Biochemist: The target is a single-stranded DNA-binding protein from Megasphaera. Where does our 69-residue minibinder sit on it?

The target sequence is: MNTITLTGNLTKDPVVYFTKNNKPIVHFDVAENYIDCMTGEKKAQFHHVTAFGKMAETISSYCHKGSKLSLTGTPRDASYEKDGVKHIRWEILLSKFAFCDKAPKKAPAEEAAPKE

The starting design is: GRAEEDKEVDRIFSQFLPIIEDAKRQEGPDHDIVLAIFGAEYYTPHMFRKFRRLAKENGASVAFVPSHQ

The two are predicted to dock like this:
Amino acid sequence: MNTITLTGNLTKDPVVYFTKNNKPIVHFDVAENYIDCMTGEKKAQFHHVTAFGKMAETISSYCHKGSKLSLTGTPRDASYEKDGVKHIRWEILLSKFAFCDKAPKKAPAEEAAPKE
Amino acid sequence: GRAEEDKEVDRIFSQFLPIIEDAKRQEGPDHDIVLAIFGAEYYTPHMFRKFRRLAKENGASVAFVPSHQ
Repeated sequence: MNTITLTGNLTKDPVVYFTKNNKPIVHFDVAENYIDCMTGEKKAQFHHVTAFGKMAETISSYCHKGSKLSLTGTPRDASYEKDGVKHIRWEILLSKFAFCDKAPKKAPAEEAAPKE
Repeated sequence: GRAEEDKEVDRIFSQFLPIIEDAKRQEGPDHDIVLAIFGAEYYTPHMFRKFRRLAKENGASVAFVPSHQ
């Protein structure tokens, strides 16, 4: 199984969809910053990320343009055909994530868990 | 039992270690790292305590997301 780990910022507010069964799906793009090994310059590359279910709800509720996430996921082929034209697309299917902002706008409450 | 609970927490937490390490490498010490933990309703109190401890030992906190209505 292939796994990608990266940290970056959302380039736009997340886009949320719902299936026929009212299950949420969120699509978002992450700008990953890196140092070009040839020039020493800071650069960005962009990753398409898809999340389902509770992760989608949480991301759509708490993240916005500029929100920083650290995440793991698996790459998958998300290519599609529209009007007879094939659009090649790769995305990351989100597995786990952490909020990395100084003050996430509405981070999930830790108190939701039962305590001893 | 507790041995099985410990193994499950260790398994789940190990999936977060690369996330924590990558966040620290890119952000430095000034950012909070908050792990998003789903399926919280299936955790025992022991599992919650261990998870919080492991996260704290690694410079992170946790947010548990319940799925109950």

Structural biologist: It covers several target strands, an adjacent helix and part of the C-terminal tail. The binder's first helix lies across those strands, and its first strand pairs with the target strand carrying Phe97 and Phe99. All structures here are computed, and the binding outcomes come from assessing those modelled interfaces rather than from measurement.

Biochemist: What happens with proline in place of the binder's Phe64?

Structural biologist: Predicted affinity is far lower. Phe64, in the second strand, rests against target Ala113, whereas this candidate has no reliable bound position. Proline lacks a backbone amide hydrogen and probably disrupts the strand. The starting sequence remains the working design.

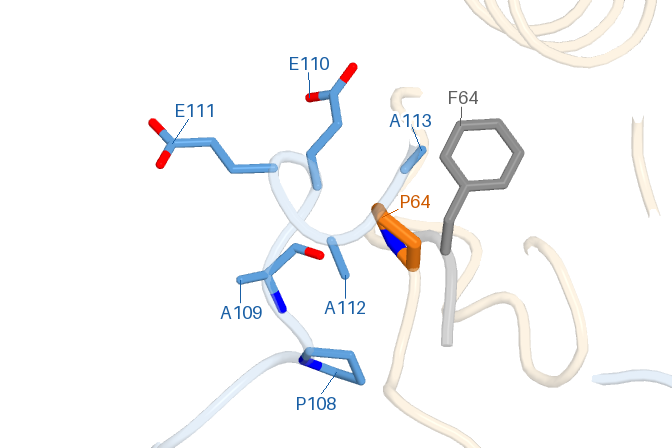
Proline (orange) in place of Phe64 (gray), overlaid on the earlier pose, with target Pro108 through Ala113 in blue. The close-ups each come from a single predicted structure, whose polar contacts are dashed; the description keeps to bonds found in a majority of the models.

Biochemist: And asparagine in place of Asp22?

Structural biologist: This mutation is predicted to boost binding greatly, and it joins the working design. Both residues, in the first helix, touch target Thr5 and Leu6 and hydrogen-bond to Thr7. A bond to Thr7's backbone is missing in this model, as is binder Pro45's contact with target Glu116. Removing a partly buried charge might help in this background, but the contacts don't explain the gain.

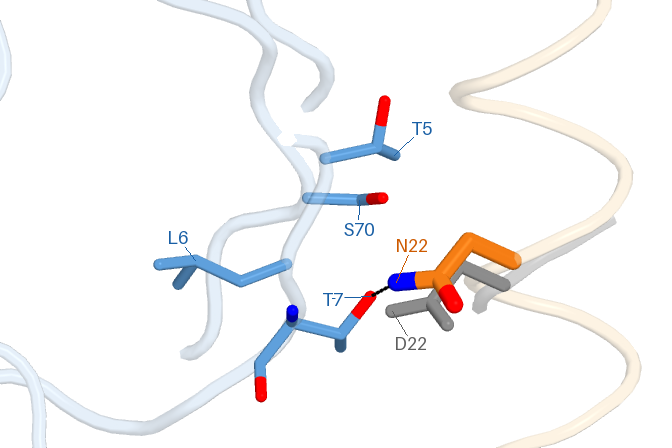
Asparagine in place of Asp22, beside target Thr5, Leu6, Thr7 and Ser70.

Biochemist: What about leucine in place of Phe48, in the second helix?

Structural biologist: Predicted affinity is lower, so phenylalanine stays. Its ring lies against Ala113 and Pro114 in the target's tail, while leucine makes no lasting contact, perhaps because it is shorter. The salt bridge from binder Arg52 to target Glu116 also disappears.

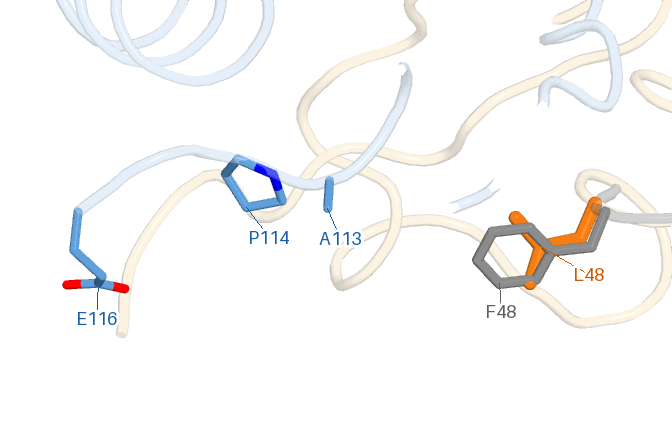
Leucine in place of Phe48, with target Ala113, Pro114 and Glu116.

Biochemist: How does tryptophan in place of Gln15 fare?

Structural biologist: It is predicted to diminish binding sharply. Gln15, in the first helix, lies against target Lys96; with tryptophan, the binder cannot be placed with confidence. The rigid rings may not fit where a flexible polar chain does.

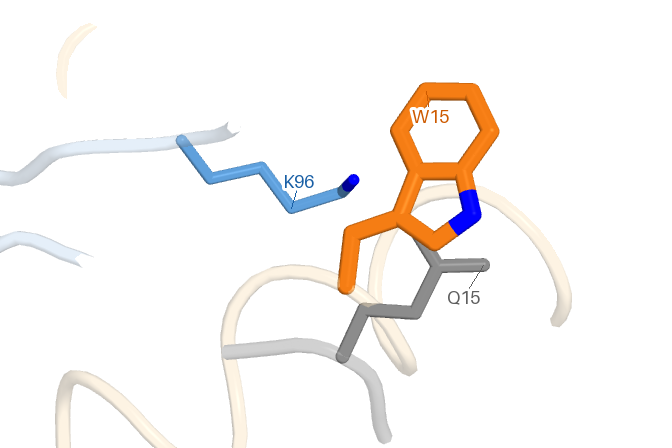
Tryptophan in place of Gln15, beside target Lys96.

Biochemist: On the same helix, lysine in place of Ile19?

Structural biologist: Predicted affinity is much lower. Ile19 nestles among target Ser70, Leu71, Thr72, Lys96 and Phe97, and the lysine candidate has no dependable docking arrangement. Burying a positive charge near the target's lysine is probably costly.

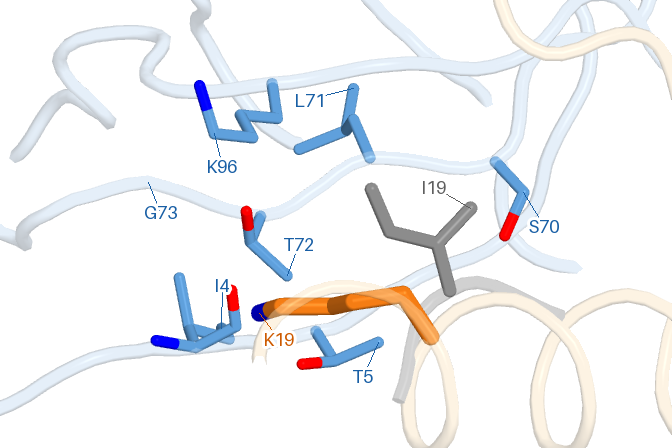
Lysine in place of Ile19, overlaid on the earlier pose, with target Ser70, Leu71, Thr72 and Lys96.

Biochemist: What does tyrosine in place of Gln15 do?

Structural biologist: It gives far lower predicted affinity. Glutamine's contact with target Lys96 gives way to an uncertain complex. Taken with tryptophan, this suggests that large aromatics suit the position poorly.

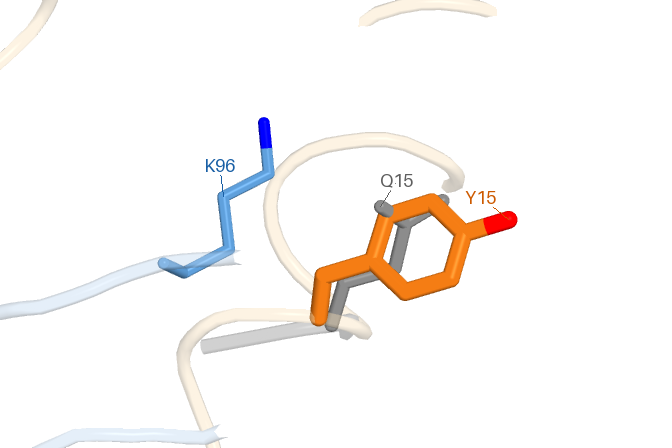
Tyrosine in place of Gln15, beside target Lys96.

Biochemist: And glycine in place of Val34, in the first strand?

Structural biologist: That is predicted to diminish binding severely. Val34 meets target Phe99 through both backbone hydrogen bonding and packing, but with glycine no clear binding mode emerges. Glycine removes the side chain and probably loosens the paired strand.

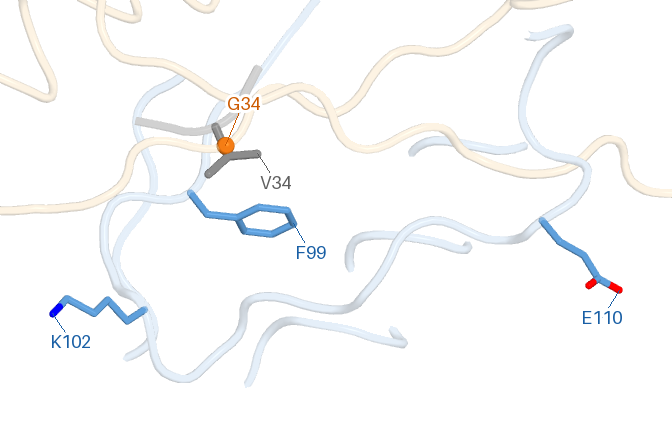
Glycine in place of Val34, with target Phe99, Lys102 and Glu110.

Biochemist: In the second strand, what about arginine in place of Ser61?

Structural biologist: Predicted affinity is about the same, and serine is kept. Neither residue steadily engages the target. Binder Arg52 loses its salt bridge to target Glu116 here too, which suggests that pairing matters little.

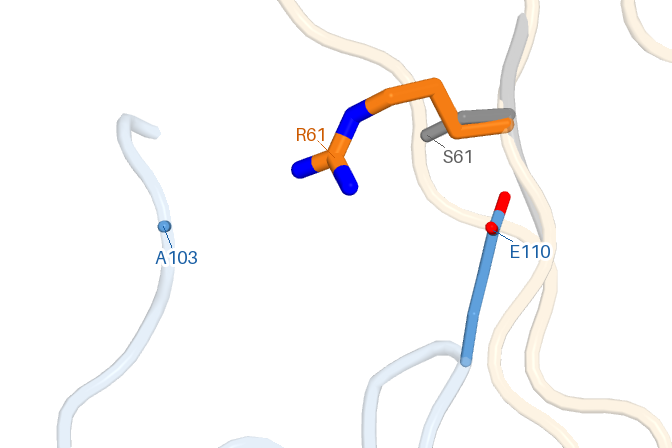
Arginine in place of Ser61, with target Ala103 and Glu110.

Biochemist: Aspartate in place of Gln69, at the binder's C-terminus?

Structural biologist: Predicted binding is essentially unchanged, so glutamine remains. It only grazes target Lys54 and Glu57. Aspartate brings a like charge near Glu57, but a mobile chain end can presumably accommodate that.

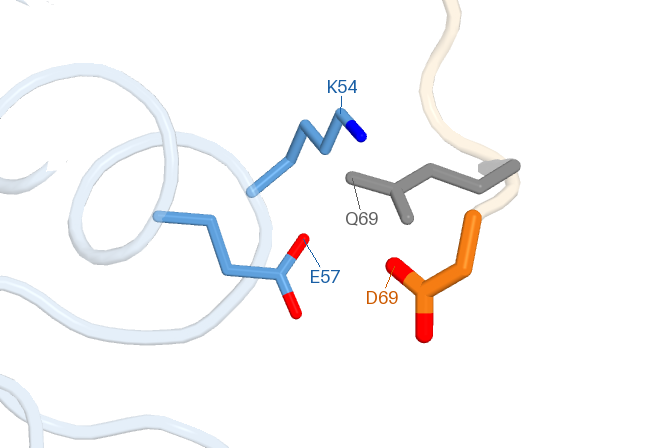
Aspartate in place of Gln69, near target Lys54 and Glu57.

Biochemist: How about valine in place of Gln26?

Structural biologist: Predicted affinity holds level, and the mutation is not carried forward. Either side chain reaches from the first helix to target Thr7, so that contact apparently needs no amide.

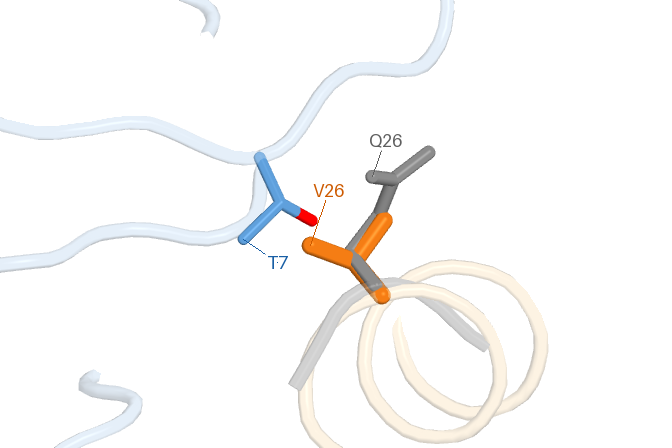
Valine in place of Gln26, beside target Thr7.

Biochemist: What follows from phenylalanine in place of Asn22?

Structural biologist: Predicted affinity is far lower. Asparagine fits against target Thr5 and Leu6 and hydrogen-bonds to Thr7, while this candidate finds no convincing placement. The ring cannot supply that bond and may be too bulky.

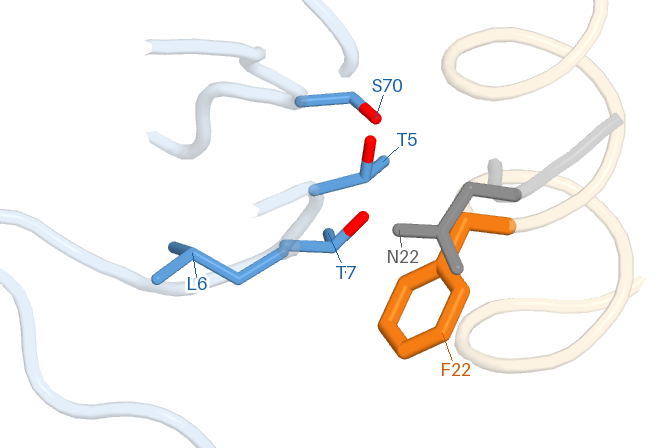
Phenylalanine in place of Asn22, with target Thr5, Leu6, Thr7 and Ser70.

Biochemist: And phenylalanine in place of Val65?

Structural biologist: Predicted affinity is higher, making this the working design. Valine, in the second strand, touches target Lys54; phenylalanine instead reaches target Thr58, Tyr62, Phe99 and Pro114. Covering that largely hydrophobic, aromatic patch plausibly explains the gain. Binder Pro66 takes over the Lys54 contact, while binder Arg52 loses its salt bridge.

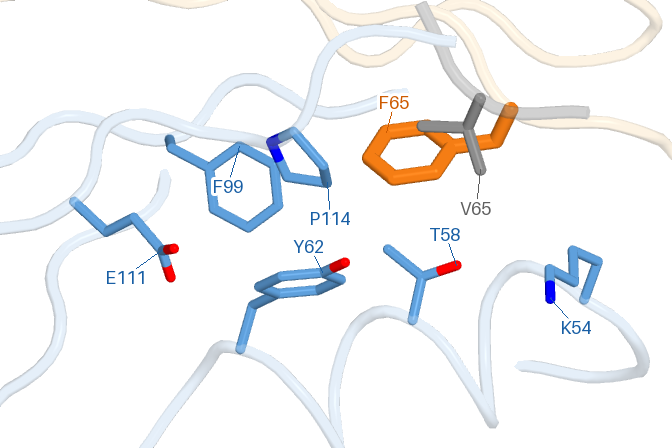
Phenylalanine in place of Val65, with target Lys54, Thr58, Tyr62, Phe99 and Pro114.

Biochemist: What about tryptophan in place of Ala36, in the first strand?

Structural biologist: The mutation is predicted to diminish binding greatly. Tryptophan keeps alanine's backbone bond and packing with target Phe97 and adds target Thr58, Ile59, Tyr62 and Phe99. However, binder Val34 and Phe65 both lose contact with Phe99. It seems to crowd out neighbours that already fill the patch well.

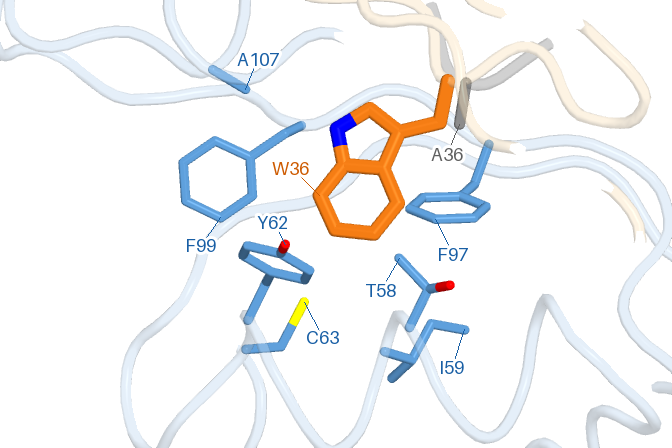
Tryptophan in place of Ala36, among target Thr58, Ile59, Tyr62, Phe97 and Phe99.

Biochemist: And tryptophan in place of Ile12, in the first helix?

Structural biologist: This candidate has lower predicted affinity. Neither residue makes a lasting target contact, so the effect is probably indirect, perhaps through the binder's own packing. Binder Pro66 leaves target Lys54, and binder Arg52 gains a salt bridge to target Glu110.

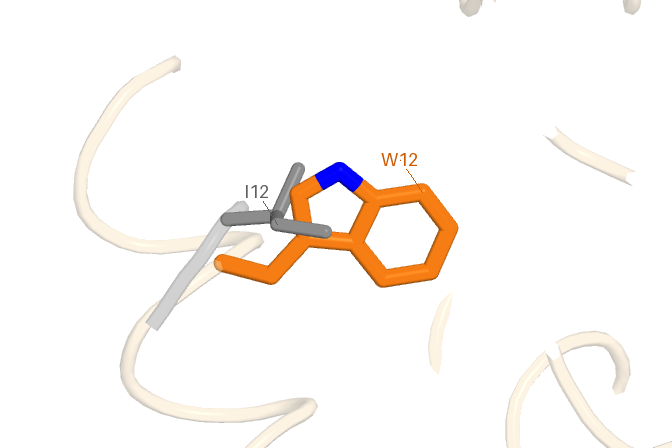
Tryptophan in place of Ile12, with no target residue close enough to draw.

Biochemist: What happens now with aspartate in place of Asn22?

Structural biologist: Predicted affinity is about the same, and asparagine stays. Both now touch target Thr5 and Leu6 and hydrogen-bond to Thr7's side chain and backbone. New contacts with the target's tail, including binder Phe48 with Ala113 and binder Arg52 with Glu110, might compensate for the charge, but that is uncertain. Asparagine's large earlier advantage does not recur with Phe65 present.

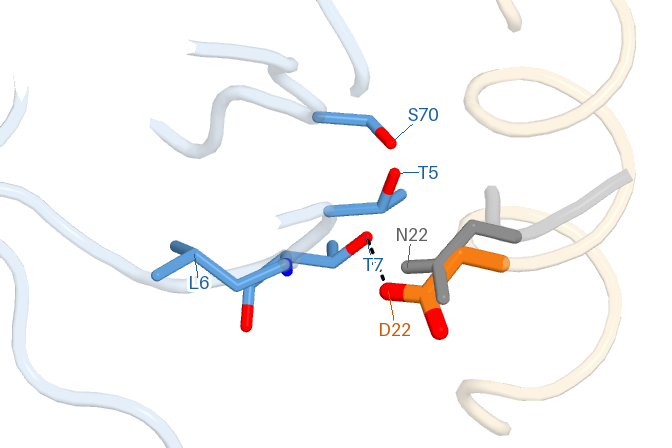
Aspartate in place of Asn22, beside target Thr5, Leu6, Thr7 and Ser70.

Biochemist: Arginine in place of Lys24?

Structural biologist: There is no appreciable change in predicted binding, and lysine is retained. The swap preserves the charge at a first-helix position where neither residue steadily meets the target.

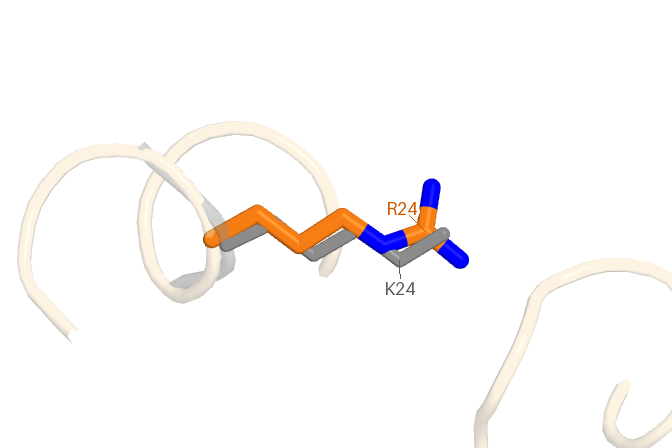
Arginine in place of Lys24, with no target residue near enough to show.

Biochemist: How does tyrosine in place of Asp32 do?

Structural biologist: It leaves predicted affinity about level and is not adopted. Both versions of this loop residue bond to target Asp101 backbone to backbone, which needs no particular side chain. Tyrosine also touches target Ala103, and binder Asp30 meets target Lys102, without evident benefit.

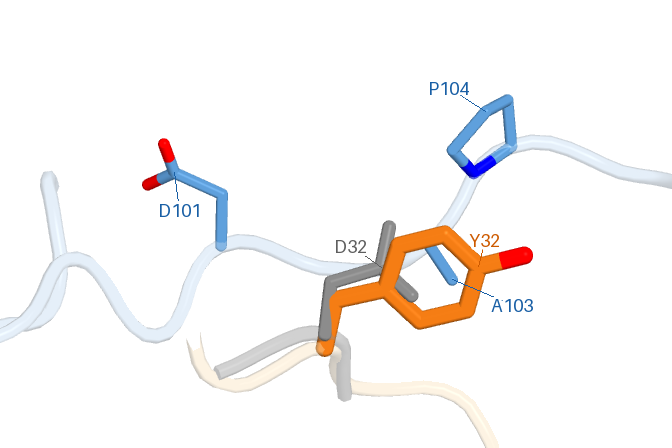
Tyrosine in place of Asp32, with target Asp101, Ala103 and Pro104.

Biochemist: And glutamine in place of Ile19?

Structural biologist: Predicted affinity is much lower. Glutamine adds hydrogen bonds to target Thr72 and the backbone of target Ser70, but loses isoleucine's contact with target Phe97, and the binder shifts. As with lysine, a polar side chain seems a poor substitute for hydrophobic packing here.

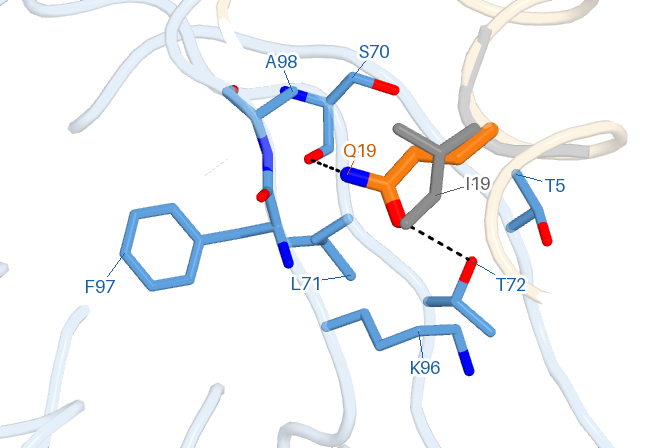
Glutamine in place of Ile19, among target Ser70, Leu71, Thr72, Lys96 and Phe97.

Biochemist: Which design is best overall?

Structural biologist: The one with asparagine in place of Asp22 and phenylalanine in place of Val65. Its predicted affinity is far higher than the starting design's, and its interface is confidently modelled.

Its sequence is: GRAEEDKEVDRIFSQFLPIIENAKRQEGPDHDIVLAIFGAEYYTPHMFRKFRRLAKENGASVAFFPSHQ

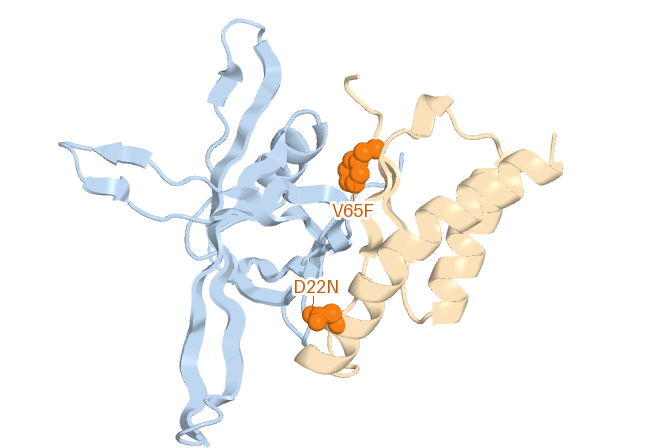
The final complex, with the target pale blue, the binder pale orange, and the binder's Asn22 and Phe65 side chains as orange spheres.

Biochemist: So what does this target want from a binder?

Structural biologist: The predictions favor a paired strand, with binder Val34 against target Phe99 and a small Ala36 against target Phe97. Beside it, they favor an aromatic ring at binder position 65 to cover target Thr58, Tyr62 and Phe99. On the binder's first helix, they favor hydrophobic Ile19, flexible polar Gln15 by target Lys96, and a small hydrogen-bonding residue at 22 by target Thr7. Asparagine is the safer choice there, though aspartate matches it alongside Phe65.

In the binder, they disfavor aromatics at 15 and 22, polar or charged residues at 19, glycine at 34, tryptophan at 36 and proline at 64. Tryptophan at 12 and leucine at 48 carry smaller predicted costs. Extra contacts appear to be a poor trade when they displace existing hydrophobic packing.